# Editing a minibinder against UPF0102 protein GSM42_05530

The target, UPF0102 protein GSM42_05530 from Thermoactinomycetaceae: MIDPRKETGRRGEDMAAGYLVSKGWELVARNWATNLGELDIVANDGLHVVFVEVRTTTSNQFGLGFQSVDYRKQQQVRRLATQFLQQQQMGDLPLRFDVISVLLSKERAFVDLQHLEGVF

The starting binder, 71 residues long: SEEEREEREREAIIRILFEIIEEAEEKHPSPEIRELKEQFEKSIKRFLSLDVRILEPMVEFLEWLARKLEQ

A model of the two together, with the target as the first chain:
């Protein structure tokens, strides 16, 4: 039995991953978790280790629009990124934090995507 | 074997990706589609090792991009 909300989130994350690979990025990790939380996607764009937060919605009032990540979530992601870099021994690499917003239809068909680079 | 079948499936999807890019470039040339095509050409070896669940969304993304460029 699959929870519709979990399937929608998985679908959005898969779209984001496919999009990043289409740009030539390397997927370093997905759904990397500790007791502090989870990193959605960790990627390498050739210059940075990029920590990507994926937001999936089926609300289509005005399309995706700008979607900020609240300050508490930003701090959580930064702490998780520190843990990741230490465990992977990647502490000397430049890093960046991105957001990818994915709009799906209620039937979970891909509708739209917005990639905001370096937003925190 | 199942591994051989999966490899053939990945190759088929990758061929579809390039067909979409080539058609989009022919119909509506743009710096954006040209840059994407170059990135795909450099990435073929990596695509051959990807999970089909990543490759399939790439098809959807390219179809979406092609439609977007026609506007």
């Amino acid at each position: 039995m699959i929870d519709p909300r979990k399937e929608t989130g998985r679908r959005g994350e898969d779209m984001a991953a496919g999009y990043l690979v289409s740009k030539g990025w390397e997927l370093v990790a997905r759904n990397w978790a500790t007791n502090l939380g989870e990193l959605d996607i960790v990627a390498n764009d050739g210059l940075h280790v990029v920590f990507v937060e994926v937001r999936t919605t089926t609300s289509n009032q005005f399309g995706l629009g700008f979607q900020s990540v609240d300050y508490r979530k930003q701090q959580q992601v930064r702490r998780l990124a520190t843990q990741f870099l230490q465990q992977q021994q990647m502490g000397d690499l430049p890093l960046r934090f991105d957001v990818i917003s994915v709009l799906l239809s209620k039937e979970r068909a891909f509708v739209d995507l917005q990639h905001l680079e370096g937003v925190f | 074997s199942e591994e051989e079948r999966e490899e053939r499936e990945r190759e088929a999807i990758i061929r579809i990706l390039f067909e979409i890019i080539e058609e989009a470039e022919e119909k509506h040339p743009s710096p954006e589609i040209r840059e994407l095509k170059e990135q795909f050409e450099k990435s073929i070896k990596r695509f051959l090792s990807l999970d089909v669940r990543i490759l399939e969304p790439m098809v959807e993304f390219l179809e979406w991009l092609a439609r977007k460029l026609e506007q």

The site centers on a target helix, charged at one end (Arg10, Arg11, Asp14) and largely nonpolar from Met15 to Val21, with Ser22 and Lys23 leading into a loop at Gly24. The target's Phe110, Val111 and Asp112 lie alongside. The binder meets this surface mainly with its second and third helices.

All structures and binding effects here come from computation, not measurement. Each round edits the baseline, meaning the best binder so far.

Round 1. Phenylalanine goes in place of Trp64, which sits in the third helix, rests against the target's Phe110 and Asp112, and hydrogen-bonds to its Val111 backbone. With this edit, predicted binding holds steady, and tryptophan stays. Phenylalanine keeps the packing without the hydrogen bond, suggesting that the ring matters more than the bond.

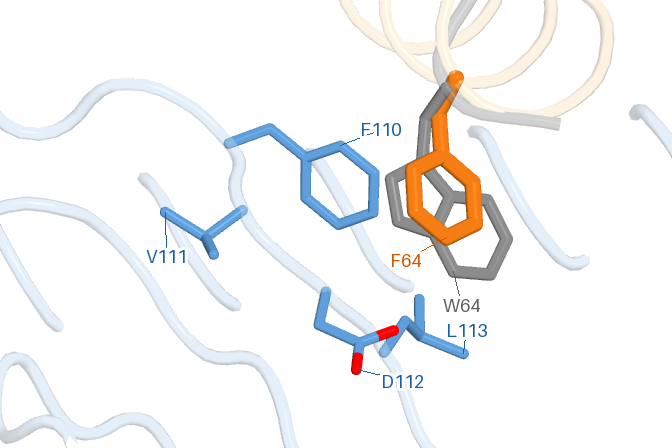
Phenylalanine (orange) in place of Trp64 (gray), with target Phe110, Val111 and Asp112 (blue). Throughout, dashed lines are the polar contacts of just the one model drawn; the text follows the consensus of the predictions, so the two can differ.

Round 2. Aspartate goes in place of Gln39 in the second helix, and proline in place of Ile54 in the third. Gln39 grazes the target's Ser22, Lys23 and Gly24, while Ile54 contacts its Val21. Under these edits, the interface is predicted to become far weaker, so neither is kept. No reliable binding arrangement emerges, and this round cannot separate their effects.

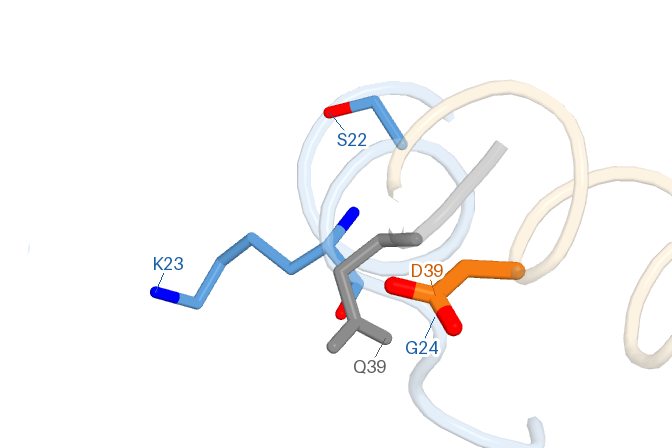
Aspartate in place of Gln39, with target Ser22, Lys23 and Gly24.

Round 3. Aspartate alone goes in place of Gln39, beside the end of the target helix. Where this edit is made, computed affinity slips, and the baseline stands. Asp39 finds no stable contact, and the binder's Ile54 leaves target Val21. A carboxylate may be unwelcome near the backbone oxygens exposed at a helix end. The milder loss suggests that proline added to the damage in round 2.

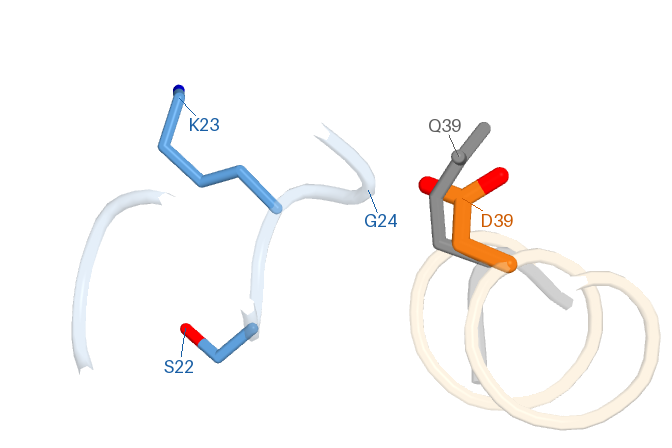
Aspartate in place of Gln39, with target Ser22 through Gly24.

Round 4. Methionine goes in place of Ile54, which touches target Val21. The variant is predicted to underperform the baseline badly and is dropped. It has no dependable placement on the target. Both residues are hydrophobic, so isoleucine's compact, branched shape may be what counts.

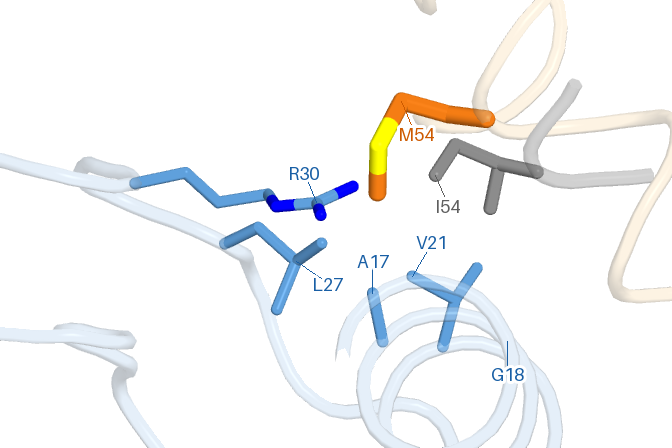
Methionine in place of Ile54, with target Ala17, Val21 and Arg30.

Round 5. The third helix takes glycine in place of Pro57 and leucine in place of Phe61. Pro57 lies against the target's Asp14 and Met15, and Phe61 against its Tyr19 and Ser22. With these edits, predicted binding improves, and both enter the baseline. Gly57 only brushes the target, but Leu61 nestles among its Met15, Gly18, Tyr19 and Phe110, and the binder's Glu60 gains a hydrogen bond to the Phe110 backbone. Leucine may suit this nonpolar patch, though neither edit can be credited alone.

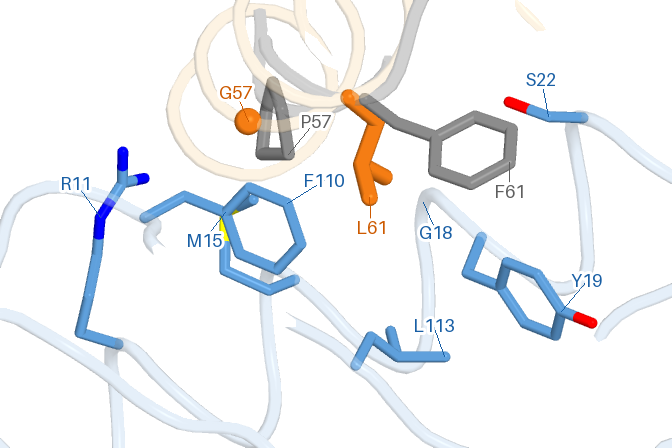
Leucine in place of Phe61 and glycine in place of Pro57, with target Met15, Tyr19 and Phe110.

Round 6. Histidine goes in place of Met58, a third-helix residue covering target Gly18 and Val21. Under this edit, the modelled interface becomes much weaker, and methionine stays. No convincing complex forms. Glycine leaves a hollow on a helix surface, which a flexible nonpolar chain probably fills better than a rigid polar ring.

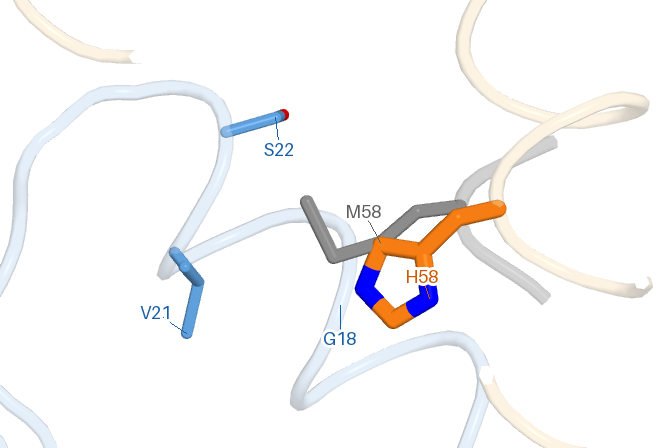
Histidine in place of Met58, with target Gly18, Val21 and Ser22.

Round 7. Tryptophan goes in place of Leu61, which contacts target Met15, Gly18, Tyr19 and Phe110. Where this edit is made, expected affinity is preserved, and leucine stays. Trp61 meets target Tyr19, Ser22 and Phe110, while the binder's Arg46 loses its hydrogen bond to target Gly24. The patch apparently accepts hydrophobic residues of quite different sizes.

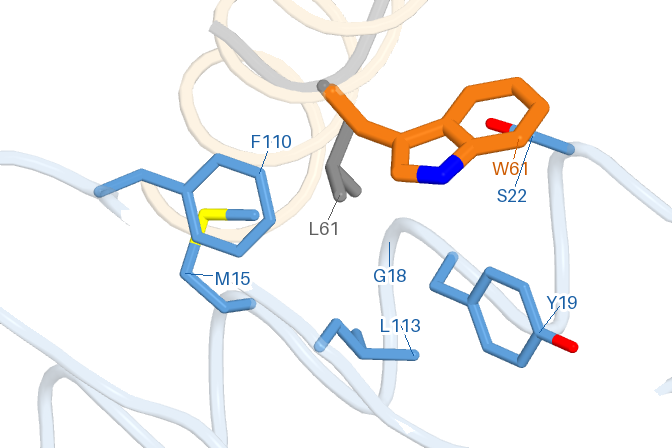
Tryptophan in place of Leu61, with target Tyr19, Ser22 and Phe110.

Round 8. Glutamate goes in place of Phe40, which leans on target Ser22 from the second helix. This design is predicted to fall far below the baseline and is discarded. Glu40 holds no consistent target contact. The ring may also support the binder's own helix packing, a job that a charged group would do poorly.

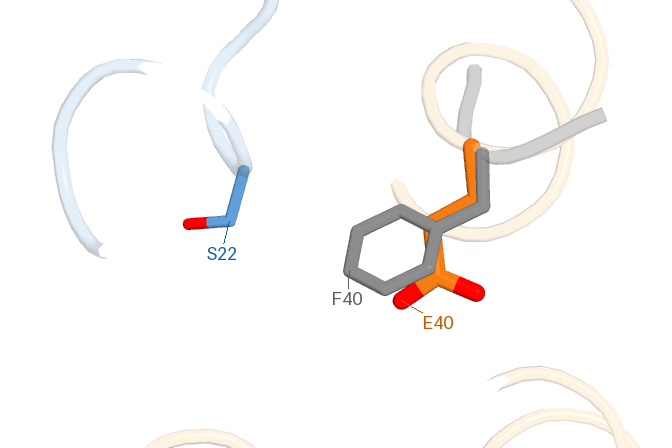
Glutamate in place of Phe40, with target Ser22.

Round 9. Leucine goes in place of Glu60, a third-helix residue that forms a salt bridge with target Arg11, touches target Phe110 and hydrogen-bonds to its backbone. With this edit, computed binding weakens sharply, so glutamate stays. Leu60 touches only target Met15, which probably cannot repay the lost polar interactions.

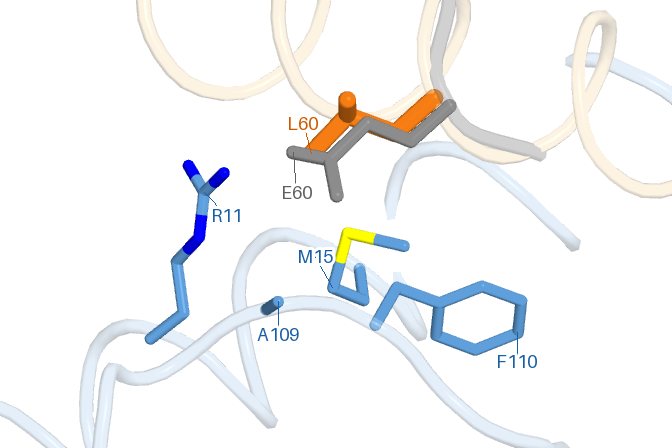
Leucine in place of Glu60, with target Arg11, Met15 and Phe110.

Round 10. Histidine goes in place of Arg46, and lysine in place of Ile54. In this baseline, Arg46 reaches from the second helix to hydrogen-bond with the target backbone at Gly24 and Trp25, and Ile54 rests on target Ala17. Under these edits, the interface is expected to become far weaker, and both are dropped. The binder's placement is uncertain. Histidine may be too short and lysine may bury a charge, but their effects are not separated.

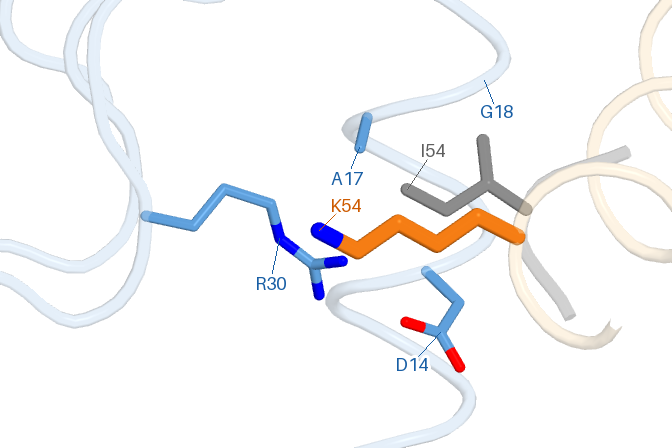
Lysine in place of Ile54, overlaid on the earlier design's pose, with target Asp14, Ala17 and Arg30.

Round 11. Tryptophan goes in place of Gln39, which now lies against target Lys23 and Gly24. Where this edit is made, predicted affinity drops steeply, and the baseline stands. There is no trustworthy complex to inspect, but the large ring may crowd the turn after the target helix.

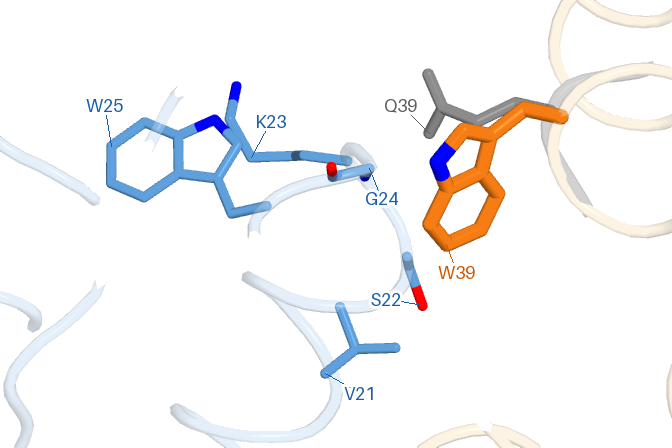
Tryptophan in place of Gln39, overlaid on the earlier design's pose, with target Val21 through Trp25.

Round 12. Valine goes in place of Phe40, and glutamate in place of Arg53 in the third helix. Phe40 contacts target Ser22, while Arg53 forms salt bridges with the target's Glu7 and Asp14 and sits against its like-charged Arg10. The pair is predicted to underperform the baseline by a wide margin and is not kept. No clear binding mode appears. Lost aromatic packing, repulsion from the target's acids, or both could be responsible.

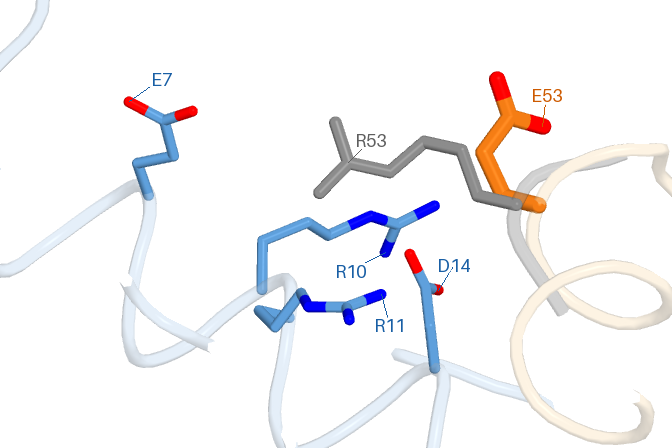
Glutamate in place of Arg53, with target Glu7, Arg10 and Asp14.

Round 13. Methionine again goes in place of Ile54, this time in a baseline where it contacts target Ala17. With this edit, modelled binding weakens greatly, and isoleucine stays. Met54 still touches Ala17, while the binder's Met58 loses target Val21 and its Trp64 gains interactions with target Asp112 and Leu113. The helix may shift, but these contacts do not explain so large a loss.

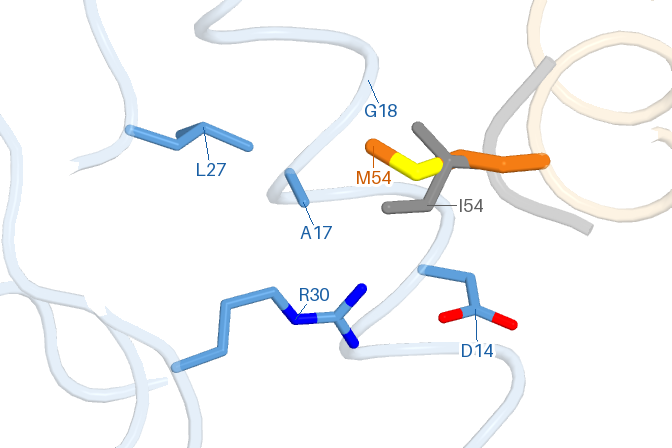
Methionine in place of Ile54, with target Ala17, Leu27 and Arg30.

Round 14. Alanine goes in place of Gly57, which skims target Arg11 and Met15. Under this edit, the predicted interface becomes stronger, and alanine joins the baseline. The binder's Ala57 and Glu60 both settle against Met15, although Glu60 gives up target Phe110. The added methyl probably fills a small gap, and alanine also favors a helix more than glycine does.

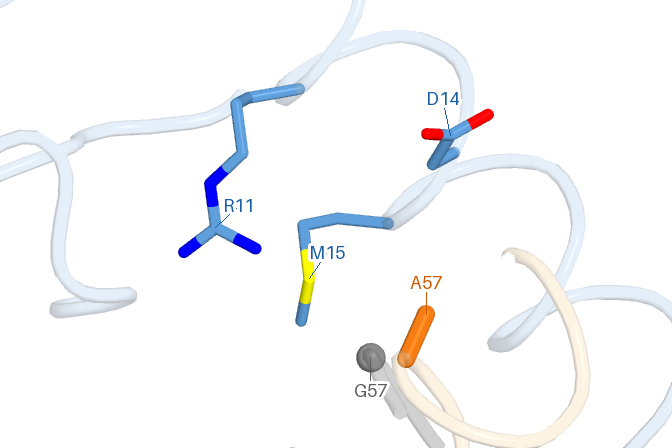
Alanine in place of Gly57, with target Arg11, Asp14 and Met15.

Round 15. Valine goes in place of Gln39, which here hydrogen-bonds to the target's Ser22 backbone and touches its Gly24. Where this edit is made, computed affinity climbs, and valine is carried forward. Val39 only grazes target Ser22, Lys23 and Gly24, so contacts do not account for the gain. A compact, uncharged residue may simply be easier to accommodate.

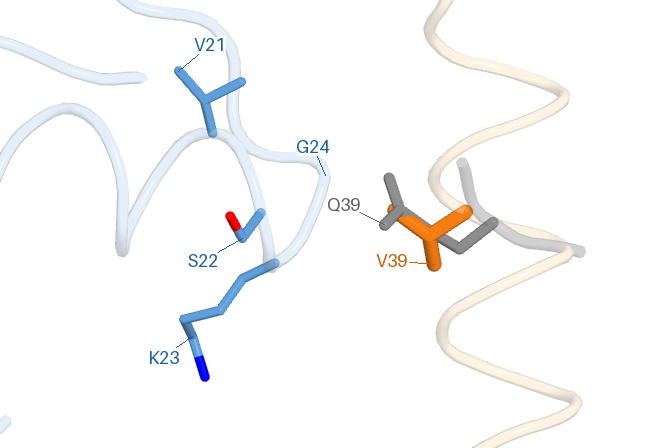
Valine in place of Gln39, with target Val21 through Gly24.

Round 16. Aspartate goes in place of Val39, which lightly touches target Ser22 through Gly24. The variant is predicted to underperform the baseline, so valine stays. As in round 3, Asp39 makes no lasting contact, consistent with negative charge being a poor match for this helix end.

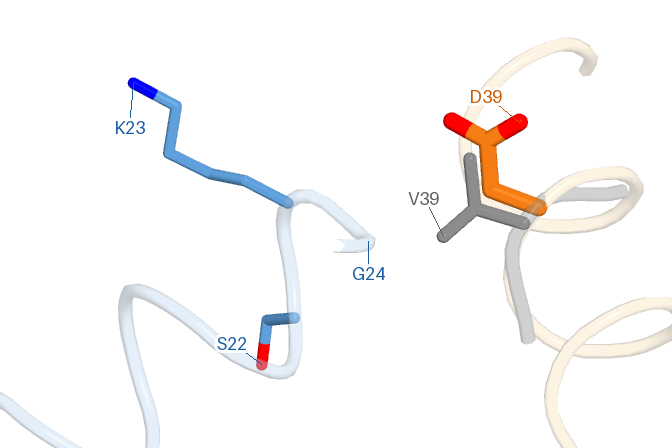
Aspartate in place of Val39, with target Ser22, Lys23 and Gly24.

Round 17. Proline goes in place of Ile54, now seated against target Ala17 and Arg30. With this edit, predicted binding weakens severely, and the baseline stands. Pro54 makes only glancing contacts, even as the binder's Arg53 gains a salt bridge with target Glu7. Proline probably cannot fill the space that isoleucine occupies.

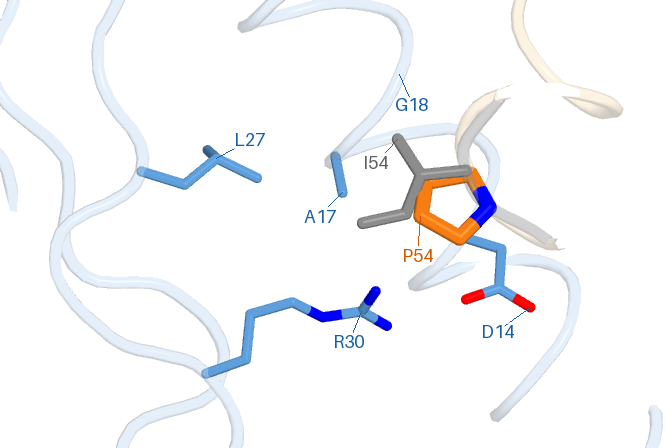
Proline in place of Ile54, with target Asp14, Ala17 and Arg30.

Round 18. Proline goes in place of Arg53, which pairs with the target's Asp14 and presses against its Arg10. Under this edit, the modelled interface becomes neither stronger nor weaker, and arginine stays. Pro53 scarcely reaches either residue, while the binder's Asp51 gains a salt bridge with target Arg30. That bridge and relief from Arg10 repulsion may offset the lost pairing, and proline is often tolerated near the start of a helix.

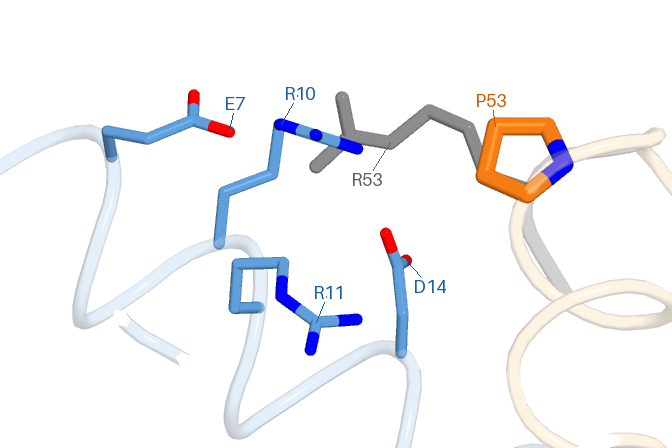
Proline in place of Arg53, with target Arg10 and Asp14.

The best design is the baseline reached in round 15: SEEEREEREREAIIRILFEIIEEAEEKHPSPEIRELKEVFEKSIKRFLSLDVRILEAMVELLEWLARKLEQ

It carries valine in place of Gln39, alanine in place of Pro57 and leucine in place of Phe61. It is predicted to bind far better than the starting binder, with a confidently modelled interface.

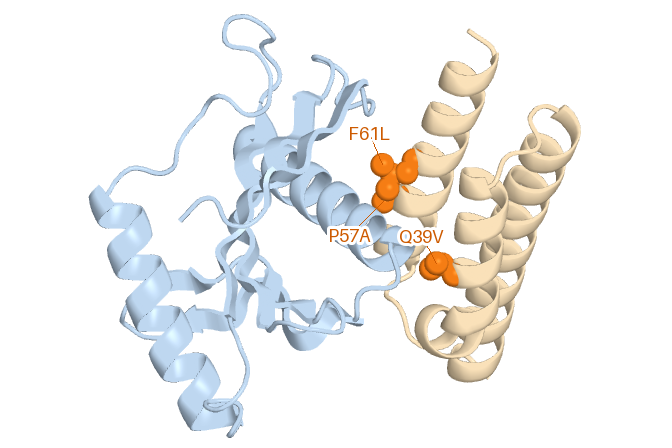
The final complex, with the target pale blue, the binder pale orange, and the edited Val39, Ala57 and Leu61 side chains as orange spheres.

The predictions favor a closely fitted nonpolar surface along the target helix. On the binder, that means isoleucine at 54 against target Ala17, methionine at 58 over target Gly18 and Val21, alanine at 57 beside target Met15, and phenylalanine at 40 on target Ser22. Binder position 61 accepts leucine or tryptophan, 64 accepts either aromatic residue tried, and 39 does best with compact, neutral valine. The binder's Phe47 and Leu50 also cover target Val21 but are untested.

Among polar contacts, the predictions most clearly favor the binder's Glu60 opposite target Arg11. The binder's Arg53 salt bridge and Trp64 hydrogen bond appear replaceable, and the contribution of its Arg46 is not isolated. The predictions argue against aspartate or a bulky ring at 39, glutamate at 40, a polar ring at 58, a nonpolar swap at 60, and reshaping position 54, even with another hydrophobic side chain.